# Minibinder against a Nostocales J domain

The target is a J domain-containing protein from Nostocales; J domains are best known as partners of Hsp70 chaperones. The binder is an 82-residue minibinder. Structures and outcomes here are all computed, not measured: each effect on binding is inferred from how a structure prediction model rates the interface, so whether any of these designs really binds is unknown.

Target sequence: MKANMGSSSSQASQQQRSTQSNKVPNQPSAQTEKEKIQSAYTILGLQPGASQSEVKQAYRTLVKKWHPDLFMNNPQQQKQAQEKMRLINEAYALLDV

Starting design: SLEEERRRRAVRMFKAMLRALLSQPNPSPEDFRRILDRVKGAGLIYEELEDIYYFTGARVYGNPELKRILARYWEEWKRVAQ

Backbone model:
Amino acid sequence: MKANMGSSSSQASQQQRSTQSNKVPNQPSAQTEKEKIQSAYTILGLQPGASQSEVKQAYRTLVKKWHPDLFMNNPQQQKQAQEKMRLINEAYALLDV
Amino acid sequence: SLEEERRRRAVRMFKAMLRALLSQPNPSPEDFRRILDRVKGAGLIYEELEDIYYFTGARVYGNPELKRILARYWEEWKRVAQ
Repeated sequence: MKANMGSSSSQASQQQRSTQSNKVPNQPSAQTEKEKIQSAYTILGLQPGASQSEVKQAYRTLVKKWHPDLFMNNPQQQKQAQEKMRLINEAYALLDV
Repeated sequence: SLEEERRRRAVRMFKAMLRALLSQPNPSPEDFRRILDRVKGAGLIYEELEDIYYFTGARVYGNPELKRILARYWEEWKRVAQ
């Protein structure tokens, strides 16, 4: 019997907007994209706006430091290196043209 | 020089081809090999081949099959580097 109470209005957009204002992952804004770009520079140890040459050099340095094959005899360190490499590769893919 | 300019254009072209392929949800390994074969035959110097290698590696790190293909081609590229 109350097949459909005013739950649409009780789930009203204002409460979802309020809750989702901190978590709206569907479509990144220009501000979110700027944050991704800034984080990518930080992950590579660079200042925002670093040159392509600096981006390439930083990436290669980090790959040499964290390549998982360097840690084959220590599974915990290898797992850590794999996680770091994932972040490093994502950062480089955003910044390298 | 004209040769340097030719090589720079080739590197840009290969990166564009790889970016387009690797942005697909299920990139064809055969299309991938075909592009990497063209890189091998393009008369590039070691530094240019290394640039393409790292560019590509960052984009295939989550794909074990493409990673294995790239690793094989990297050894072949090093043998033909100008």

## The site

The binder sits on a mostly helical face of the target. One part carries positive charge and an aromatic ring: K56, Y59 and R60, with V63 nearby. Another is formed by M85, R86, N89, Y92 and A93, and it runs into a loop holding D96 and V97.

In the starting design, most contacts come from the binder's helix 3. Its E50 and D51 form salt bridges with the target's R60, and D51 also pairs with K56. The binder's Y54 lies against Y59, R60 and V63, A58 sits against N89 and Y92, and Y61 rests on R86 and N89. R59 hydrogen-bonds to the backbone of A93. From helix 1, the binder's K15 comes near K56, a like charge. This design is the first reference, and each step is compared with the reference of the moment.

## Step 1: K15M/F55R

K15M on helix 1 and F55R on helix 3 together give a far poorer predicted binder, so the reference stays. In the reference, K15 sits near the target's K56, and F55 makes only light contact with Y92, D96 and V97. With both replacements, the model no longer places the binder confidently. The old contacts do not explain this well: losing a like charge beside K56, or putting a positive charge near D96, could each have been expected to help.

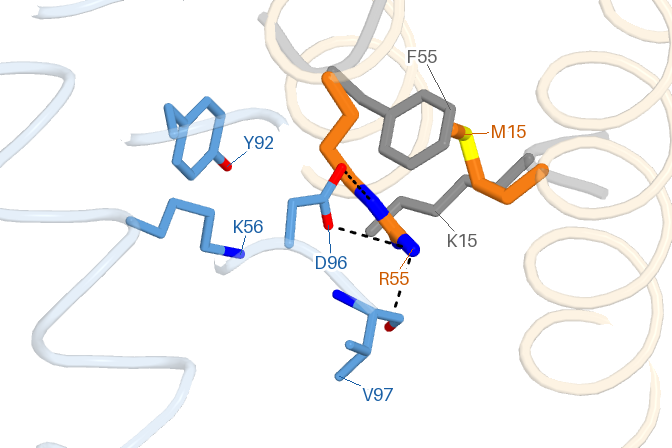
Close-up of K15M/F55R beside the target's K56, Y92, D96 and V97, with old side chains in gray, new ones in orange and target residues in blue. Here and below, any dashes link polar atoms that lie close in one sampled model; the description keeps to bonds found in a majority of the models.

## Step 2: Y54N/F55L

Two neighbors on helix 3 change here, and computed binding goes down sharply; the reference is kept. Y54 covers the target's Y59, R60 and V63, while F55 only grazes Y92, D96 and V97. No reliable pose is predicted for the variant. A likely factor is that asparagine is smaller than tyrosine and has no aromatic ring to lay against Y59, though F55L changes at the same time and its share is unknown.

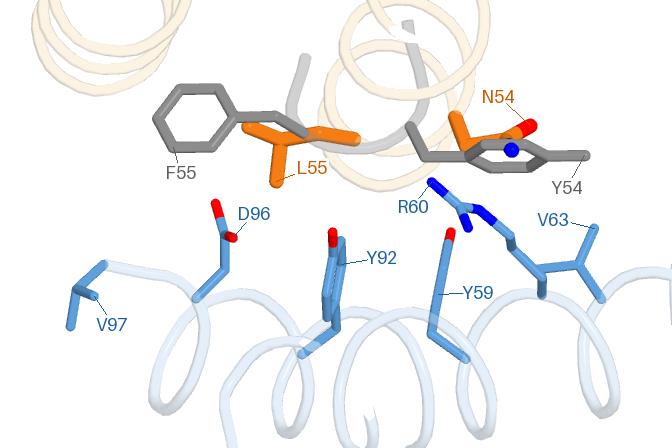
Close-up of Y54N/F55L with the target's Y59, R60, V63, Y92, D96 and V97.

## Step 3: E50N/R59G

The pair E50N and R59G, both on helix 3, is predicted to be strongly deleterious, and the reference does not move. E50 pairs with the target's R60, and R59 bonds to the backbone of A93 and packs on that residue. The variant has no dependable placement. Asparagine carries no charge to offer R60 and glycine has no side chain to reach A93, which probably accounts for much of the loss, but the two effects cannot be separated.

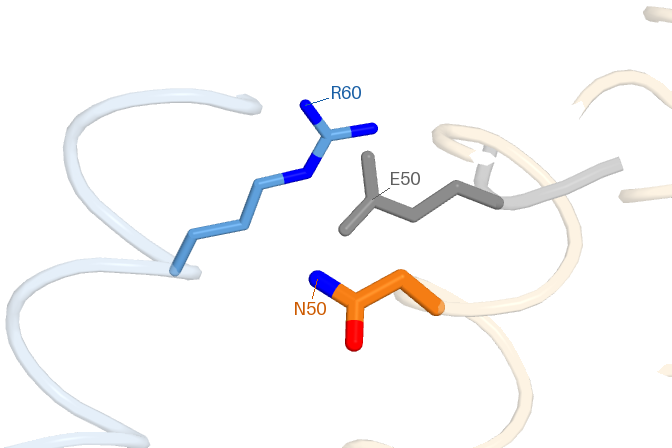
Close-up of E50N with the target's R60.

## Step 4: E50D/A58M

With E50D and A58M, the design ranks much worse and is set aside. Aspartate keeps the negative charge that faces the target's R60, on a shorter side chain. Methionine is far bulkier than the alanine that rests against N89 and Y92. The model loses confidence in the pose, perhaps because the space at position 58 is too small for the larger side chain; the step does not isolate either replacement.

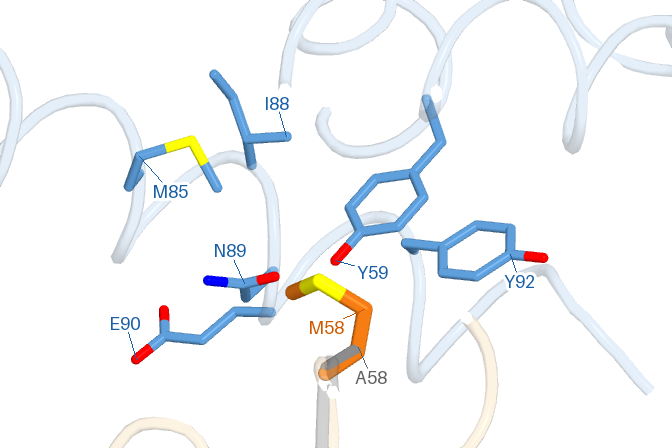
Close-up of A58M, laid onto the earlier design's pose, with the target's Y59, M85, I88, N89, E90 and Y92.

## Step 5: E50A/G57Q

E50A and G57Q, on helix 3, make a better predicted binder, and both are carried forward into a new reference. The salt bridge from position 50 to the target's R60 disappears, leaving A50 with only slight contact there. In its place the binder's E47, one helical turn earlier, forms a salt bridge with R60. Q57 stays lightly in touch with Y59 and N89, as G57 was. The gain may reflect that R60 still has a negative partner, but credit cannot be divided between the replacements.

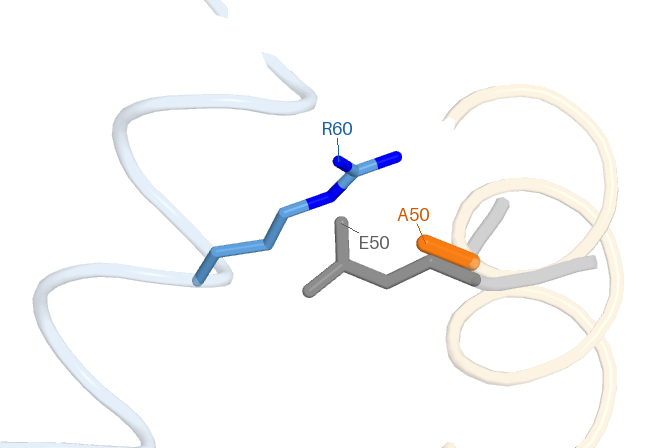
Close-up of E50A with the target's R60.

## Step 6: E47Q/D51M

This step changes two acidic residues of helix 3, E47Q and D51M, and the predicted effect is strongly negative. The reference remains the design from step 5. There, E47 pairs with the target's R60 and D51 with K56, although D51 also sits uncomfortably near the like-charged D96. Neither glutamine nor methionine has a charge, so both salt bridges become impossible, a plausible reason why the model finds no trustworthy pose.

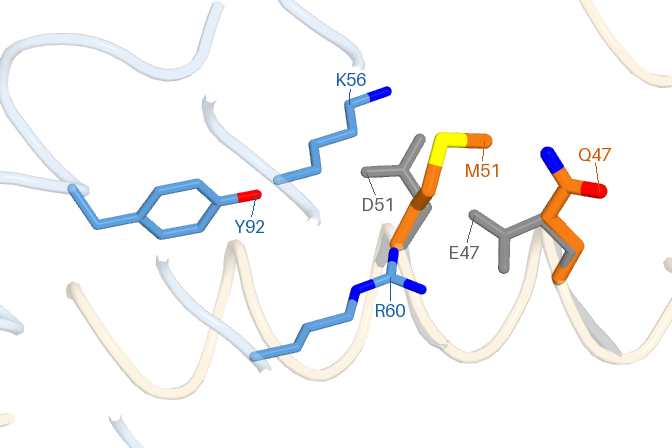
Close-up of E47Q/D51M, laid onto the earlier design's pose, with the target's K56, R60 and Y92.

## Step 7: F55H/T56V

F55H and T56V rank far better than the reference, and both are kept, on top of E50A and G57Q. F55 only skims the target's Y92 and D96. H55 instead hydrogen-bonds to D96, through both its backbone and its side chain. V56, like T56 before it, has no steady contact with the target. Q57, already present, now hydrogen-bonds to Y59. A polar ring probably suits the polar, acidic D96 better than phenylalanine does, though T56V comes along and is not tested alone.

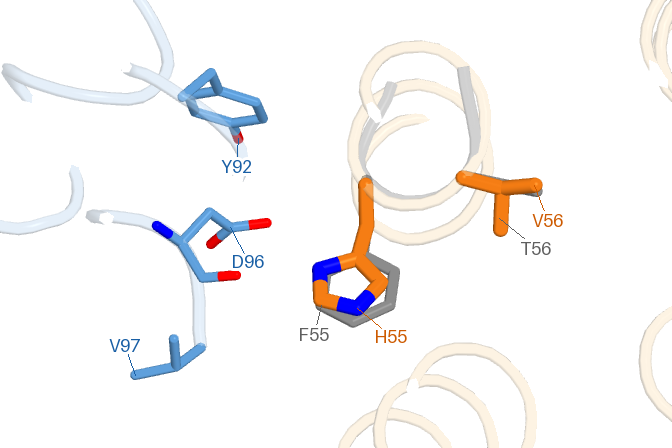
Close-up of F55H/T56V with the target's Y92, D96 and V97.

## Step 8: K15N/D51Q

Replacing K15 with asparagine and D51 with glutamine is predicted to be highly deleterious, so the reference is unchanged. In the current reference, K15 forms a salt bridge with the target's D96 despite lying near K56, and D51 pairs with K56. Both replacements are polar but neutral. The loss of confident placement fits the removal of two charge pairs, and polarity alone does not seem to make up for them.

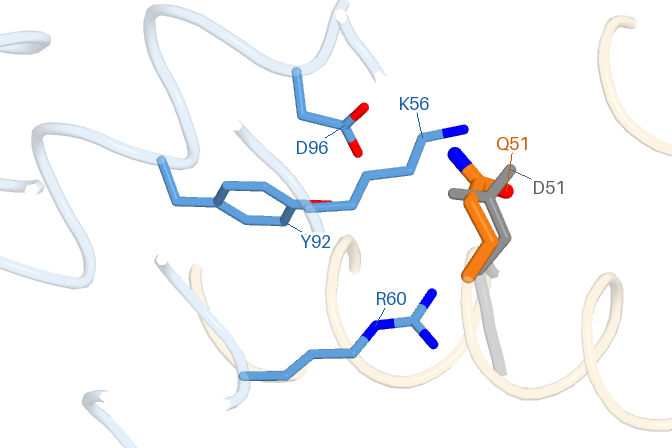
Close-up of D51Q, laid onto the earlier design's pose, with the target's K56, R60, Y92 and D96.

## Step 9: M17E/E76R

M17E on helix 1 and E76R on helix 4 are predicted to be neutral together, and they are not adopted. Neither position has a steady contact with the target before or after. The binder's Y61 picks up packing on R86, but computed binding barely registers it. Distance from the target is the simplest explanation for the flat result.

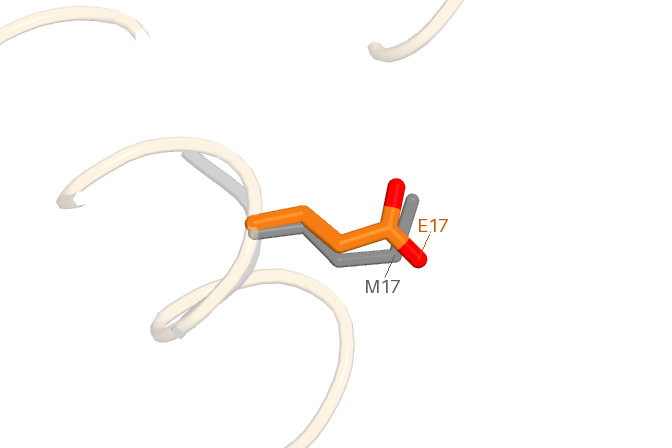
Close-up of M17E, with no target residue close enough to be drawn.

## Step 10: K15F/A58L

K15F and A58L produce a far poorer predicted binder, and the reference holds. K15 is the binder's partner for the target's D96, and A58 nestles against N89 and Y92. Phenylalanine cannot form the salt bridge, and leucine is larger than alanine. Either change could contribute to the loss of a confident pose, and the step cannot tell which matters more.

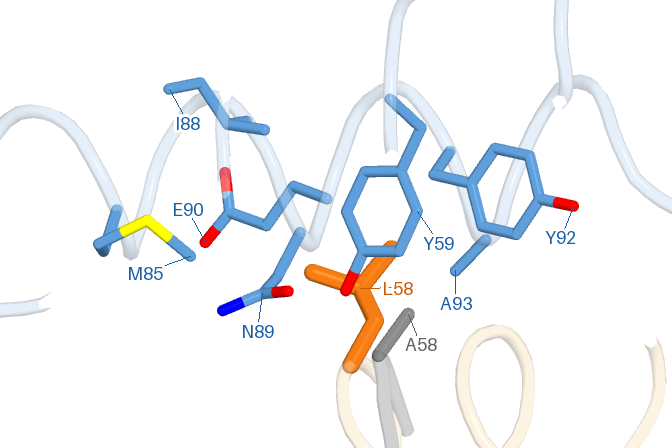
Close-up of A58L, laid onto the earlier design's pose, with the target's Y59, M85, I88, N89, E90, Y92 and A93.

## Step 11: R72E/E76R

Two replacements on helix 4, R72E and E76R, leave predicted binding about where it was, and the reference stays. They swap the signs of two charges, yet neither residue contacts the target steadily in either version. Y61 again gains packing on the target's R86 without a visible benefit. Charges this far from the interface probably have little to act on.

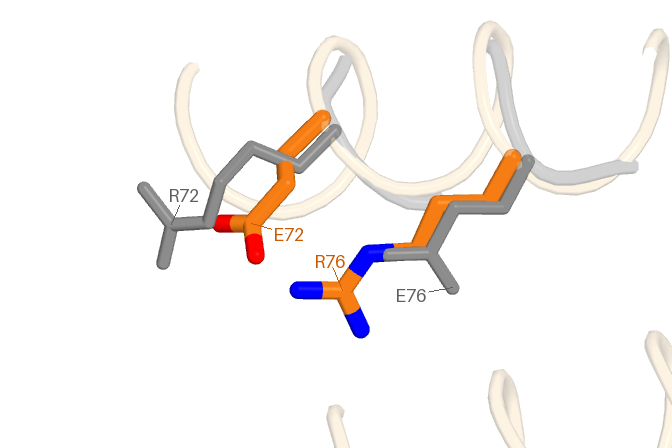
Close-up of R72E/E76R, with no target residue close enough to be drawn.

## Step 12: Y54L/A58G

Y54L with A58G ranks far worse, so neither is kept. Here the model still shows a pose, but a shifted one. L54 continues to pack on the target's Y59 and R60, while G58 trades the packing of A58 for a backbone hydrogen bond to N89. Elsewhere, R19 moves from V97 to A93, the backbone of Q57 bonds to H67, and R59 bonds to the backbone of N89. E47 loses its salt bridge with R60, and H55 its bond to the backbone of D96. The new contacts apparently do not repay the lost ones.

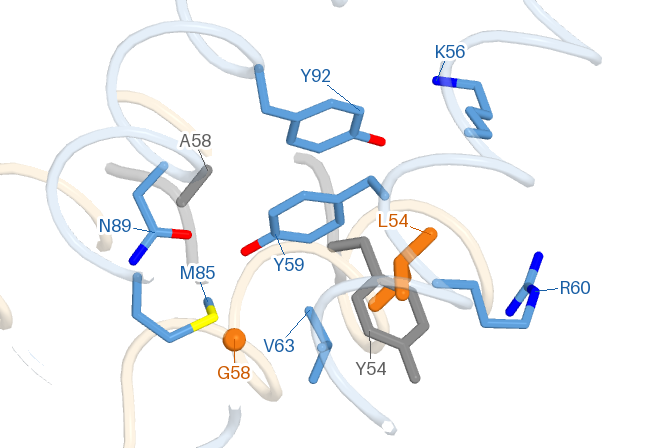
Close-up of Y54L/A58G with the target's K56, Y59, R60, V63, M85, N89 and Y92.

## Step 13: K15I/R19E

On helix 1, K15I and R19E together send computed binding down by a large margin; the reference is retained. K15 pairs with the target's D96, and R19 packs on V97 nearby. Isoleucine has no charge and glutamate has the opposite one, so this edge of the binder loses its positive character next to an acidic residue. That likely contributes to the missing confident pose.

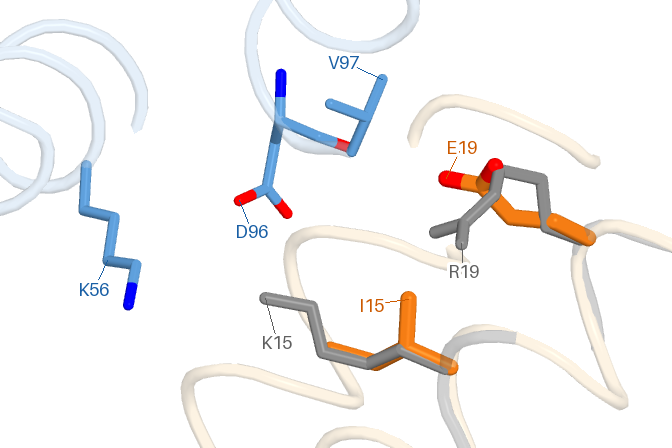
Close-up of K15I/R19E, laid onto the earlier design's pose, with the target's K56, D96 and V97.

## Step 14: K67S/E76R

K67S and E76R, both on helix 4, bring no meaningful change in predicted binding and are not carried forward. Neither residue touches the target steadily, before or after. As in the other steps with E76R, Y61 gains packing on the target's R86, and the ranking hardly responds. Position 67 seems to lie outside the interface.

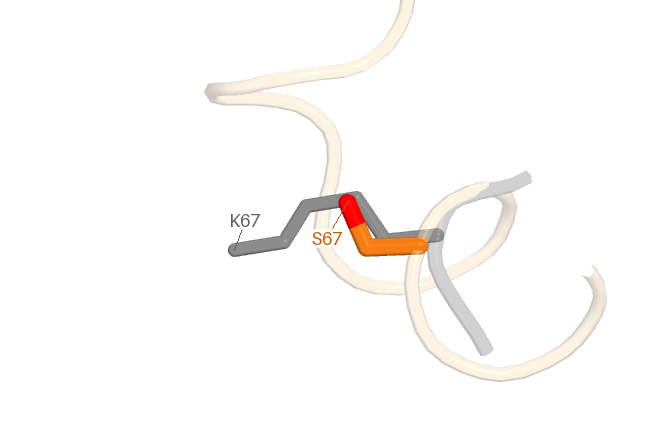
Close-up of K67S, with no target residue close enough to be drawn.

## Step 15: D51F/Y61F

D51F and Y61F, on helix 3, are predicted to be severely deleterious, and the reference stands. D51 packs on the target's K56 and pairs with its charge; Y61 packs on M85 and N89. The second replacement removes only a hydroxyl group, whereas the first swaps a negative charge for a bulky nonpolar ring. Loss of the charge facing K56 is the likelier cause of the failed placement, but Y61F is not cleared.

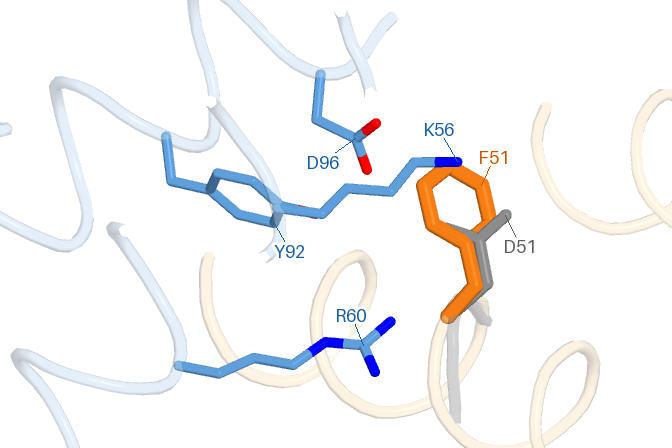
Close-up of D51F, laid onto the earlier design's pose, with the target's K56, R60, Y92 and D96.

## Step 16: Q57K/A58Y

With Q57K and A58Y the design becomes a much poorer predicted binder, and the reference is untouched. Q57 hydrogen-bonds to the target's Y59, and A58 packs on N89 and Y92. Tyrosine is much larger than alanine, so crowding at position 58 is a reasonable guess for why confidence in the pose collapses. The effect of lysine at position 57 remains unresolved.

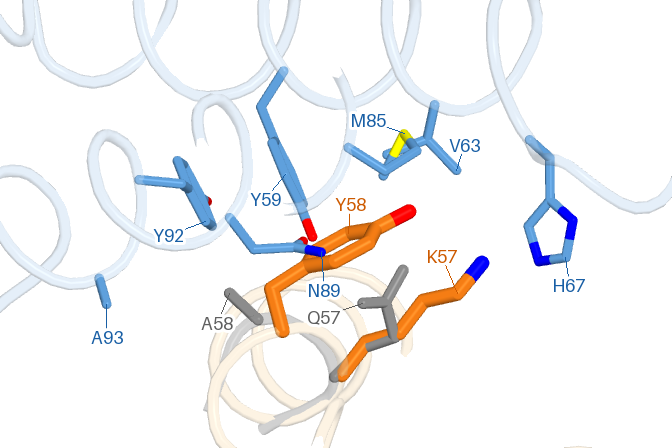
Close-up of Q57K/A58Y, laid onto the earlier design's pose, with the target's Y59, V63, H67, M85, N89, Y92 and A93.

## Step 17: Y54W/R59I

The combination of Y54W and R59I has a strongly negative predicted effect and is dropped. Tryptophan keeps an aromatic ring where Y54 packs on the target's Y59 and R60, but it is larger. R59 hydrogen-bonds to the backbone of A93 and D96 and packs on A93. Isoleucine cannot make those hydrogen bonds, which may be why no firm pose remains, although the larger ring could also matter.

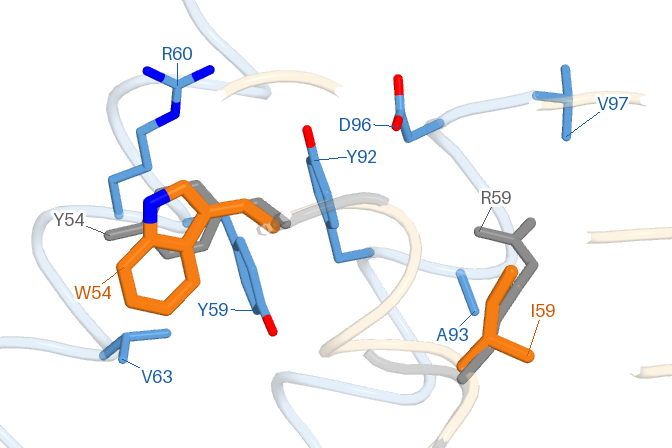
Close-up of Y54W/R59I, laid onto the earlier design's pose, with the target's Y59, R60, V63, Y92, A93, D96 and V97.

## Step 18: E47Q/Q57M

E47Q and Q57M rank far below the reference, which therefore stays. Q47 has no steady contact with the target, so the salt bridge from E47 to R60 is gone. M57 only brushes Y59 and N89, where Q57 had a hydrogen bond to Y59. R19 also lets go of V97. Both new side chains lack what the old ones used, a charge in one case and a polar group in the other, and this probably underlies the drop.

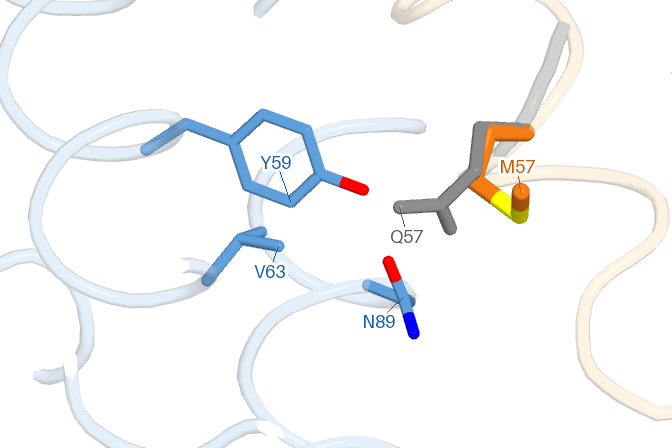
Close-up of Q57M with the target's Y59, V63 and N89.

## Step 19: A58P/R59M

A58P and R59M are predicted to be very harmful together, and neither is adopted. A58 packs on the target's N89 and Y92, and R59 holds the backbone of A93 and D96. Proline tends to disrupt a helix, and methionine cannot replace arginine's hydrogen bonds. Either could explain why the model cannot settle on a pose.

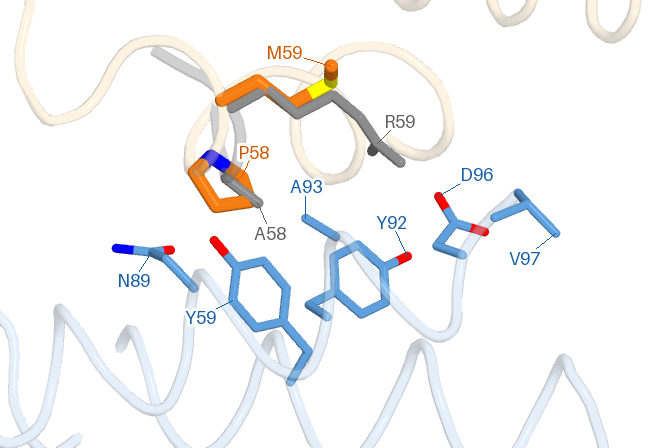
Close-up of A58P/R59M, laid onto the earlier design's pose, with the target's Y59, N89, Y92, A93, D96 and V97.

## The final design

The overall best is the design from step 7, which carries E50A, F55H, T56V and G57Q. It ranks far better than the starting design, and its interface is predicted with confidence.

Final design: SLEEERRRRAVRMFKAMLRALLSQPNPSPEDFRRILDRVKGAGLIYEELADIYYHVQARVYGNPELKRILARYWEEWKRVAQ

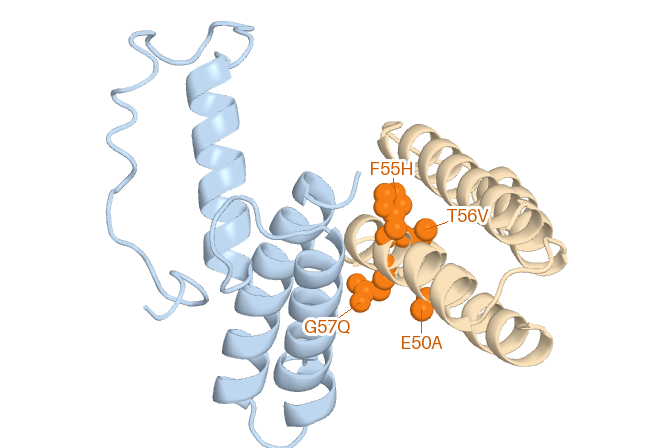
The whole final complex, with the target in pale blue, the binder in pale orange and the side chains that differ from the start as orange spheres.

## What this target wants from a binder

The predictions favor a binder whose charges answer those of the target. Negative side chains belong opposite K56 and R60: D51 serves the first and E47 the second in the final design. Every neutral replacement tried at these two positions ranks far worse, always with a partner change. Position 50 need not be acidic once E47 reaches R60. Near the target's D96, a positive K15 and a hydrogen-bonding H55 look suitable; all four uncharged replacements of K15 fail, again in pairs.

Packing matters as well. Position 54 appears to want tyrosine against Y59 and R60, since asparagine, leucine and tryptophan all come out far worse in their pairs. Position 58 seems to want alanine beside N89 and Y92: larger side chains, glycine and proline all accompany large losses. R59 is best left as arginine to bond with the backbone of A93 and D96, and Q57 is favored for its bond to Y59. Y61 packs on M85 and N89, but its one replacement came with D51F, so its importance is uncertain.

The main things to avoid are neutralizing the charge pairs and crowding position 58. Replacements at positions 17, 67, 72 and 76, away from the target, change little in the pairs tried, so they offer room for other aims but little predicted gain in binding.